Q: The target is ribonuclease VapC: MVDTSVLIDPPPEAAMPEEASVAAITLAELVAGVHATRDPNERAARQDRLHRVQATLEALPFDAEAARAYGRVFAAITGAGRKARGKRAIDLLIAATALSVGLPLYTRNIDDFSGLEGVVDIVEVRA
The starting antibody Fv is: VH: QITLKESGPTLVKPTQTLTLTCTFSGFSLSDFYVSDSWIRQPPGKALEWLASILLNIINVYNPSLKSRLTVTKDTSKNQVVLTMTNMDPVDTATYYCARGKLEDFQYWGQGTLVTVSS VL: DIQMTQSPSSLSTSVGDRVTITCRASQDINENLAWYQQKPGKAPKLLIYDTDTLQSGVASRFSGSGSGTDFTFTISSLQPEDVATYFCQQGNILSPTFGQGTKLEIK

Computed backbone of the complex, before any changes:
Amino acid sequence: MVDTSVLIDPPPEAAMPEEASVAAITLAELVAGVHATRDPNERAARQDRLHRVQATLEALPFDAEAARAYGRVFAAITGAGRKARGKRAIDLLIAATALSVGLPLYTRNIDDFSGLEGVVDIVEVRA
Amino acid sequence: QITLKESGPTLVKPTQTLTLTCTFSGFSLSDFYVSDSWIRQPPGKALEWLASILLNIINVYNPSLKSRLTVTKDTSKNQVVLTMTNMDPVDTATYYCARGKLEDFQYWGQGTLVTVSS
Amino acid sequence: DIQMTQSPSSLSTSVGDRVTITCRASQDINENLAWYQQKPGKAPKLLIYDTDTLQSGVASRFSGSGSGTDFTFTISSLQPEDVATYFCQQGNILSPTFGQGTKLEIK
């Protein structure tokens, strides 16, 4: 599963997982991003990205299994002395989605998931 | 300047279904990093969270009440709707809708008292 | 479910006094705690979020502190308009819960 950081700045194809999925939450974040800019050129670029993601990646829902996984993710983050609020809460919802389906989470921002070692398989994307 | 207003019946008989509507004004329901929530308060008692719509796409429910609750959002009408089935006298409370930035409840409606009795 | 326990359940004190209300979480919530004021017949009003951050437009006499499981709400100098019930709330976004409240009165 890939997060927003990978979708916005994708690595070379060789560094991508062969089968990529995205959290429904990440799709919703991309949709909101289209409406958040006043620059028509940037809006068009964001719309094009959203269309490509919707056409090429499976969207994974936030369901009851993800909600149960969030309990483990929340406990791990708070036990590590890290906050679980704001933007970070969204990252934890994405991590819980990955945990619930047993997929690794690919991100450029591995520090955003610090404290989840041994709970979620987090793969740093470099390139 | 956002305002929220709850509307719906103030008297419900046991076993009936309650439907409450929260109408927003001065604010867009298309904002992403928000939660829209229903919270109740029995007379003289603590607040109890019922349900939320997180990020406009995730419906979450209080586990002890989940089988009785449905929350929906209609962005074209600026409305969030709560449905609660099989009402009982213990469900008599003031019902609030609220909006916040996920972790807290920044804006509240004035509340509506719903009495459940024969 | 994370239970929130407030102390005291009620408090009567004088204008100008310092008021302290505590809230204890049944498990570690880090700093994810909010404080609300509720006057009779009115909706709650958010005063403090993230343990110690004042909501916009809230008077500076209100403050919060703590982390983990033990949290404190303080009014540095009680004013007549501060007569209300005060609630803490933990902010797990999938299961928020509230304290039972502390009723504050002026004697």
């Amino acid at each position: 599963m890939v997060d927003t950081s990978v979708l916005i700045d994708p690595p070379p194809e060789a560094a991508m997982p062969e089968e990529a999925s995205v959290a429904a939450i990440t799709l919703a974040e991309l949709v909101a991003g289209v409406h958040a800019t006043r620059d028509p050129n940037e809006r068009a670029a964001r719309q094009d990205r959203l269309h490509r993601v919707q056409a090429t990646l499976e969207a994974l829902p936030f369901d009851a299994e993800a909600a149960r996984a969030y309990g483990r993710v929340f406990a791990a983050i708070t036990g590590a002395g890290r906050k679980a609020r704001g933007k970070r809460a969204i990252d934890l919802l994405i991590a819980a989605t990955a945990l619930s389906v047993g997929l690794p989470l690919y991100t450029r921002n591995i520090d955003d998931f610090s404290g989840l070692e041994g709970v979620v398989d987090i793969v740093e994307v470099r390139a | 300047q956002i305002t929220l207003k709850e509307s719906g019946p103030t008297l419900v008989k046991p076993t009936q279904t309650l439907t409450l509507t929260c109408t927003f004004s001065g604010f867009s329901l298309s904002d992403f990093y928000v939660s829209d929530s229903w919270i109740r308060q029995p007379p003289g008692k603590a607040l109890e969270w019922l349900a939320s719509i997180l990020l406009n796409i995730i419906n979450v429910y209080n586990p002890s009440l989940k089988s009785r609750l449905t929350v929906t959002k209609d962005t074209s009408k600026n409305q969030v709707v709560l449905t609660m089935t099989n009402m009982d006298p213990v469900d008599t409370a003031t019902y609030y809708c609220a909006r916040g930035k996920l972790e807290d409840f920044q804006y509240w409606g004035q509340g509506t008292l719903v009495t459940v009795s024969s | 479910d994370i239970q929130m326990t407030q102390s005291p359940s009620s408090l009567s004190t004088s204008v100008g006094d310092r008021v302290t209300i505590t809230c204890r979480a049944s498990q570690d919530i880090n700093e994810n705690l909010a404080w609300y004021q509720q006057k009779p017949g009115k909706a709650p009003k958010l005063l403090i979020y993230d343990t110690d951050t004042l909501q916009s437009g809230v008077a500076s006499r209100f403050s919060g502190s703590g982390s983990g499981t033990d949290f404190t709400f303080t009014i540095s100098s009680l004013q007549p308009e501060d007569v209300a019930t005060y609630f803490c709330q933990q902010g797990n976004i999938l299961s928020p819960t509230f304290g039972q409240g502390t009723k504050l009165e002026i004697k």
How does it sit?

A: Antibody residues are marked VH or VL and numbered sequentially along each chain; unmarked residues are VapC's. VH Phe32, Tyr33, Leu55, Ile57 and Ile58 cover a largely helical surface around the target's Ile25, Glu29 and Ile90. CDR-L3 rests on nonpolar side chains, while VL Glu31 and VL Asp50 meet a basic loop carrying Lys83 and Arg85. All structures and changes in binding here are predictions, not measurements.

Q: Can I order VL Leu94Glu without worrying about losing binding?

A: No, predicted binding drops sharply. The leucine, in CDR-L3, lies against Phe62, Ala67 and Tyr70. With glutamate, no reliable placement emerges, plausibly because burying a charge in that nonpolar patch is costly.

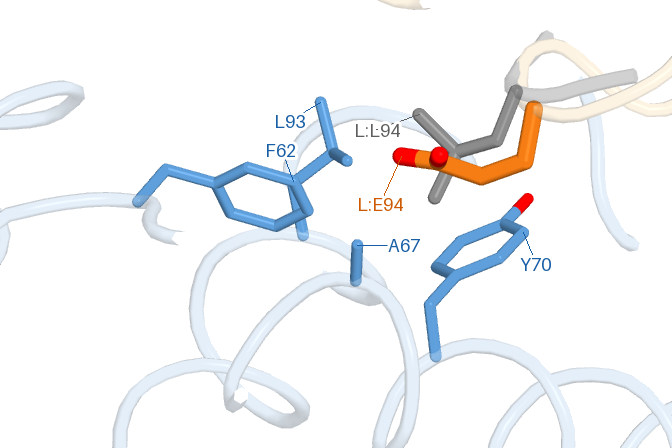
VL Leu94Glu near Phe62, Ala67 and Tyr70, with the old side chain gray, the new one orange and target residues blue. Dashes in these pictures mark polar contacts in a single prediction; the text goes by what most predictions agree on, which may be fewer bonds.

Q: What does VH Phe32Lys do to the strength of the complex?

A: Nothing notable is predicted. This CDR-H1 ring spans Ala28, Glu29 and Ala32, whereas lysine touches only Ala32 and forms no salt bridge with Glu29. Small packing shifts elsewhere may compensate. The starting design remains the baseline.

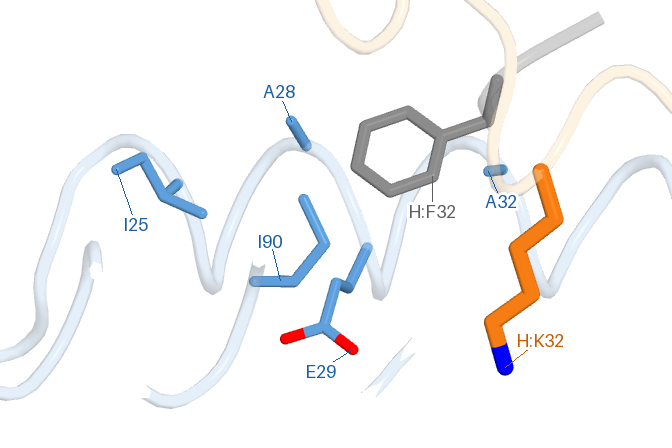
VH Phe32Lys beside Ala28, Glu29 and Ala32.

Q: Would the antibody bind better or worse after VH Phe32Tyr?

A: Neither, binding is expected to be similar. Tyrosine keeps Glu29 and Ala32 but lets go of Ala28, and its hydroxyl gains no hydrogen bond to the target.

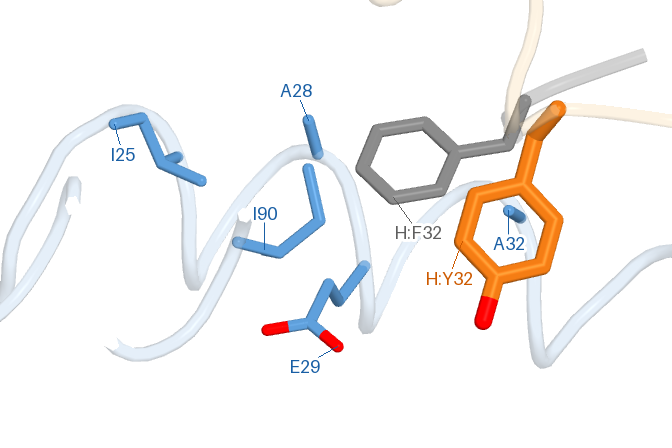
VH Phe32Tyr beside Ala28, Glu29 and Ala32.

Q: Is VH Ile57Tyr safe to order?

A: Yes, predicted binding holds steady. This CDR-H2 residue stays on Ile25 and trades Ala28 for Ala24. Exchanging one small helical contact for another seems to offer nothing, so the baseline stands.

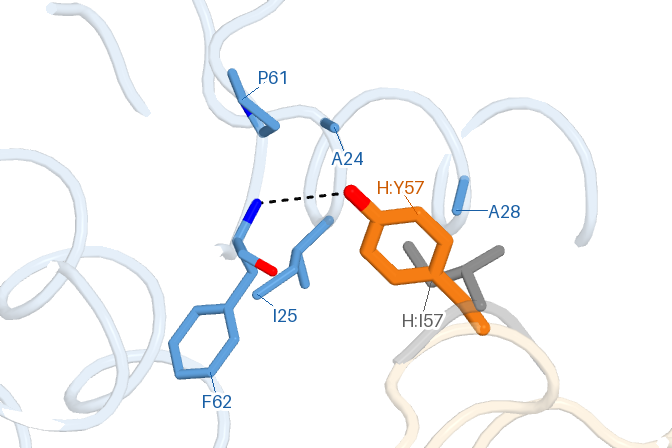
VH Ile57Tyr with Ala24, Ile25 and Ala28.

Q: How does VL Glu31Asp affect the strength of the complex?

A: Hardly at all, as modelled. The shorter CDR-L1 acid keeps the salt bridge to Lys83 and also packs against it, although VL Asp50 loses its own bridge to that lysine. Glutamate stays.

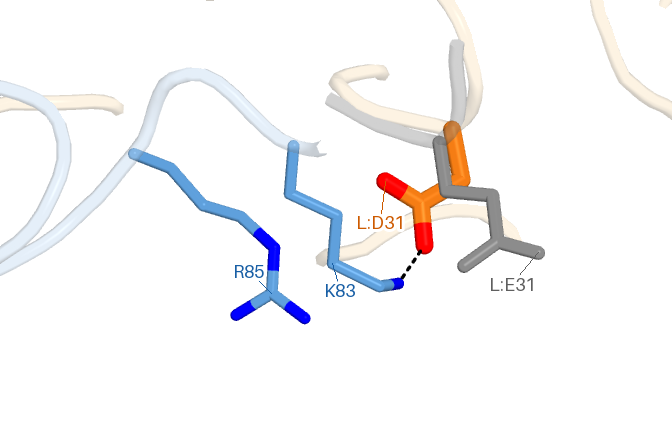
VL Glu31Asp with Lys83 and Arg85.

Q: Is binding better or worse after VH Phe32Val?

A: It is predicted to be similar. Valine retains only Ala32 of the ring's three partners. Elsewhere, CDR-H2 loses some packing while CDR-H3 and CDR-L3 gain some. The ring appears dispensable, but this step leaves the baseline unchanged.

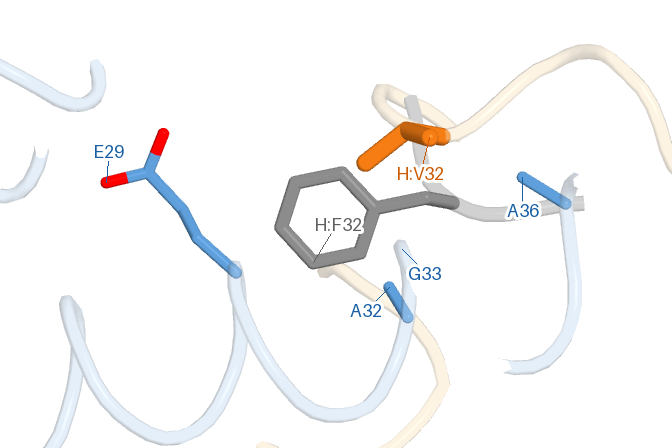
VH Phe32Val near Glu29 and Ala32, with the old binder laid onto the new pose.

Q: Can I order VL Leu94Asp without losing binding?

A: No, a large loss is expected. As with glutamate, there is no trustworthy pose to inspect. Aspartate is short and charged, and probably cannot replace leucine's hydrophobic packing against Phe62, Ala67 and Tyr70.

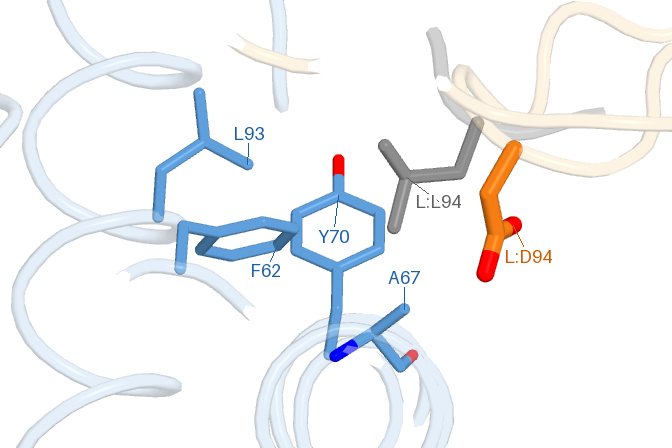
VL Leu94Asp near Phe62, Ala67 and Tyr70.

Q: What does VL Ile93Tyr do to the complex?

A: It weakens it, in the prediction. Isoleucine touches Leu93; tyrosine keeps that contact, adds packing on Tyr70 and Ala89, and hydrogen-bonds to Tyr70 and the Ala89 backbone. However, neighbouring VL Leu94 loses Phe62 and Ala67, and VL Asp50 loses its Lys83 bridge. The bulky ring may disturb more valuable contacts than it makes.

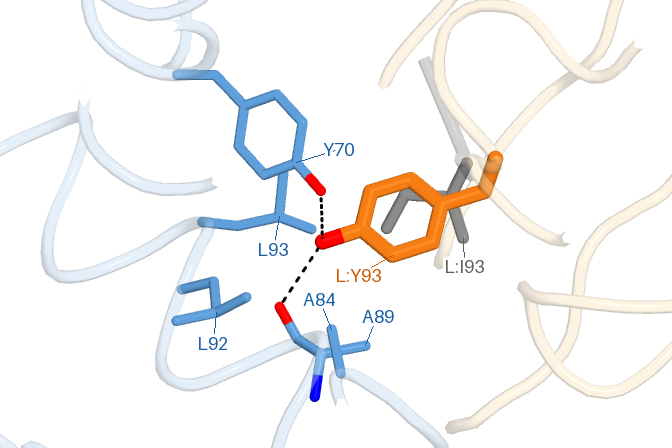
VL Ile93Tyr among Tyr70, Ala89 and Leu93.

Q: Would it bind better or worse with VH Tyr33Arg?

A: Better, by prediction, and this becomes the baseline. The CDR-H1 tyrosine hydrogen-bonds to Glu29 and leans on Ile90. Arginine gives up Glu29, keeps Ile90 and reaches Gly86, hydrogen-bonding to its backbone. VH Phe32 also gains Ile90, while VL Asn92 loses Phe74. A flexible side chain may fit around Ile90 more easily than the ring.

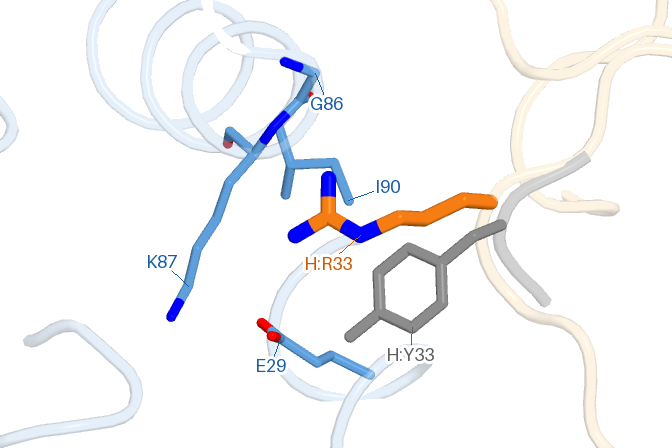
VH Tyr33Arg with Glu29, Gly86 and Ile90.

Q: Can I add VL Leu94Ile without risking binding?

A: Yes, binding is expected to improve, and the baseline now carries both replacements. Isoleucine preserves the contacts with Phe62, Ala67 and Tyr70 and adds Leu93, so its different branching may suit this patch better. Elsewhere, VH Glu103 gains a salt bridge to Arg85 and VL Ile2 meets Phe74, though VH Lys66 approaches the like-charged Arg68.

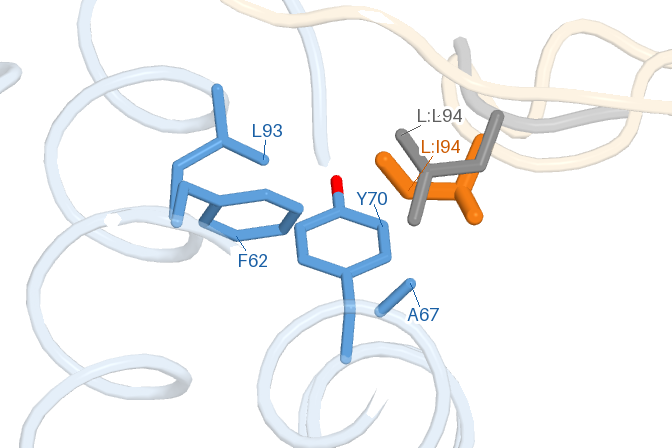
VL Leu94Ile among Phe62, Ala67, Tyr70 and Leu93.

Q: What does VL Ile93Pro do to binding strength?

A: It lowers the computed strength. In this baseline, the isoleucine touches both Tyr70 and Leu93; proline keeps only Tyr70. VH Glu103 and VH Asp104 also lose their salt bridges to Arg85. Proline's constrained backbone may alter how the loop seats the antibody.

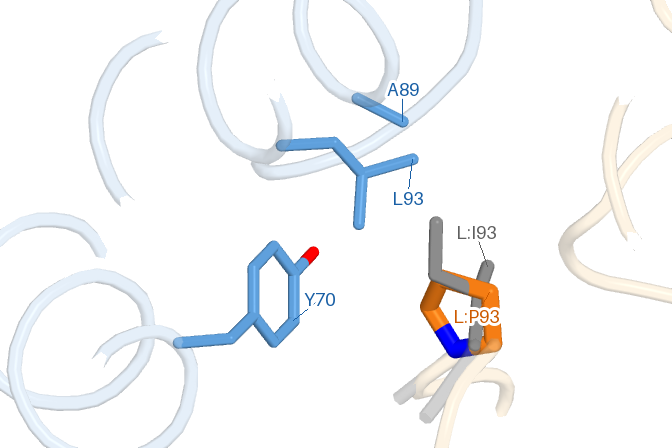
VL Ile93Pro near Tyr70, Ala89 and Leu93.

Q: Would the antibody bind better or worse after VH Arg33Glu?

A: Neither, binding is predicted to be similar, and arginine stays. In the current baseline, arginine's only contact is Ile90, which glutamate also touches. Tolerance of this charge reversal suggests that the earlier gain owes little to positive charge or the Gly86 hydrogen bond.

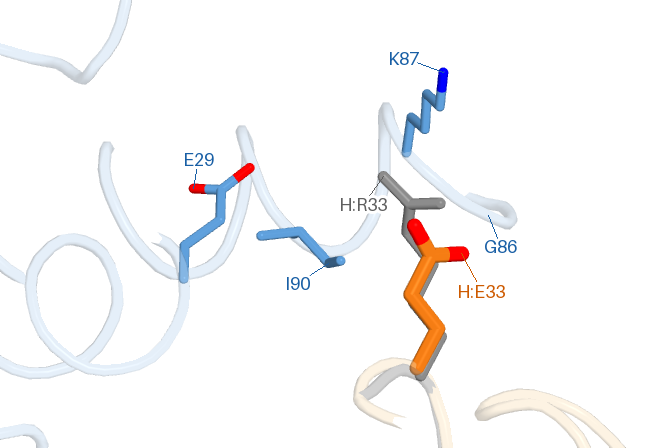
VH Arg33Glu with Glu29, Gly86 and Ile90.

Q: Could I order VL Asn32Tyr and keep binding?

A: No, predicted binding drops. This CDR-L1 asparagine hydrogen-bonds to Arg85 and the Ala84 backbone. Tyrosine instead lies against Phe74, Ile77 and Thr78, and VH Glu103 loses its hold on Arg85. The new packing, even with a bridge from VH Arg33 to Glu29, apparently cannot repay those polar contacts.

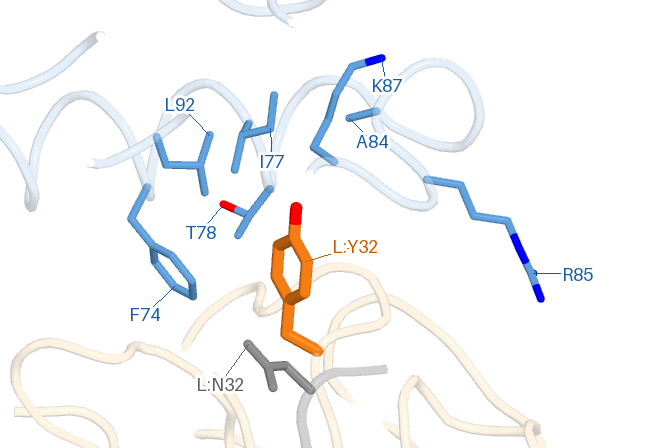
VL Asn32Tyr with Phe74, Ile77, Thr78, Ala84 and Arg85.

Q: What does VL Ile29Trp do to the strength of the complex?

A: It weakens the modelled complex. The CDR-L1 isoleucine only grazes Phe74 and Thr78. Tryptophan packs against Phe74, but both CDR-H3 salt bridges to Arg85 disappear, perhaps because accommodating its bulk shifts the antibody.

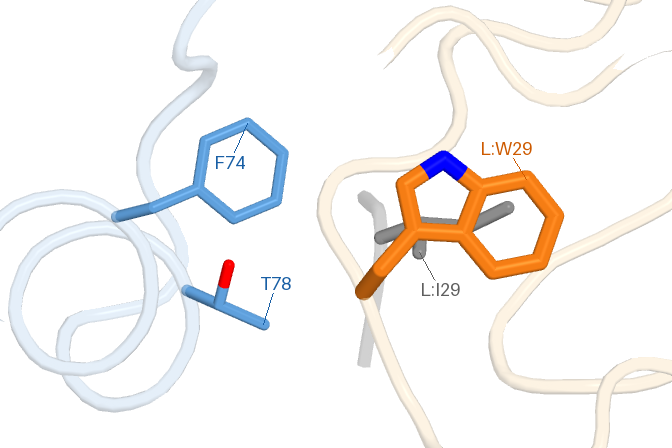
VL Ile29Trp beside Phe74 and Thr78.

Q: Which design ranks highest overall?

A: The one carrying VH Tyr33Arg and VL Leu94Ile: VH: QITLKESGPTLVKPTQTLTLTCTFSGFSLSDFRVSDSWIRQPPGKALEWLASILLNIINVYNPSLKSRLTVTKDTSKNQVVLTMTNMDPVDTATYYCARGKLEDFQYWGQGTLVTVSS VL: DIQMTQSPSSLSTSVGDRVTITCRASQDINENLAWYQQKPGKAPKLLIYDTDTLQSGVASRFSGSGSGTDFTFTISSLQPEDVATYFCQQGNIISPTFGQGTKLEIK
Its predicted binding is far better than the starting design's, with moderate confidence in the interface.

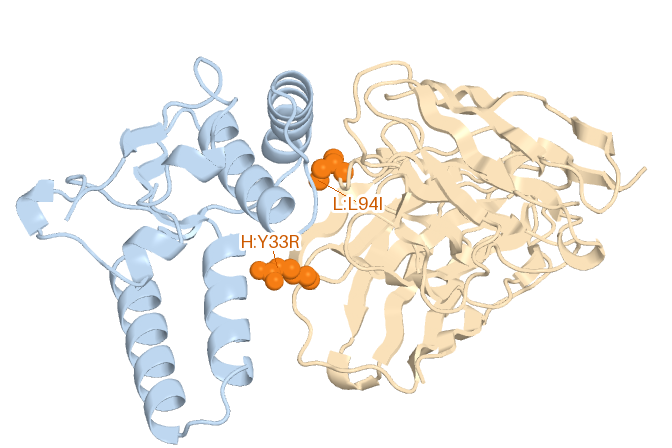
The whole final complex, with VapC pale blue, the antibody pale orange, and VH Arg33 and VL Ile94 as orange spheres.

Q: What does this target want from a binder?

A: The predictions favor a branched hydrophobic side chain at VL 94 against Phe62, Ala67, Tyr70 and Leu93, with isoleucine ahead of leucine and acids strongly disfavored. At VL 93, isoleucine beats tyrosine and proline. At VH 33, they favor a flexible side chain against Ile90, seemingly of either charge, while VH 32 and VH 57 tolerate the replacements tried.

For the Lys83 to Arg85 loop, they favor polar partners: VL Asn32 and acids at VL 31, VL 50, VH 103 and VH 104. Large aromatics at VL 29, VL 32 and VL 93 look best avoided, since each adds local packing while salt bridges to that loop are lost.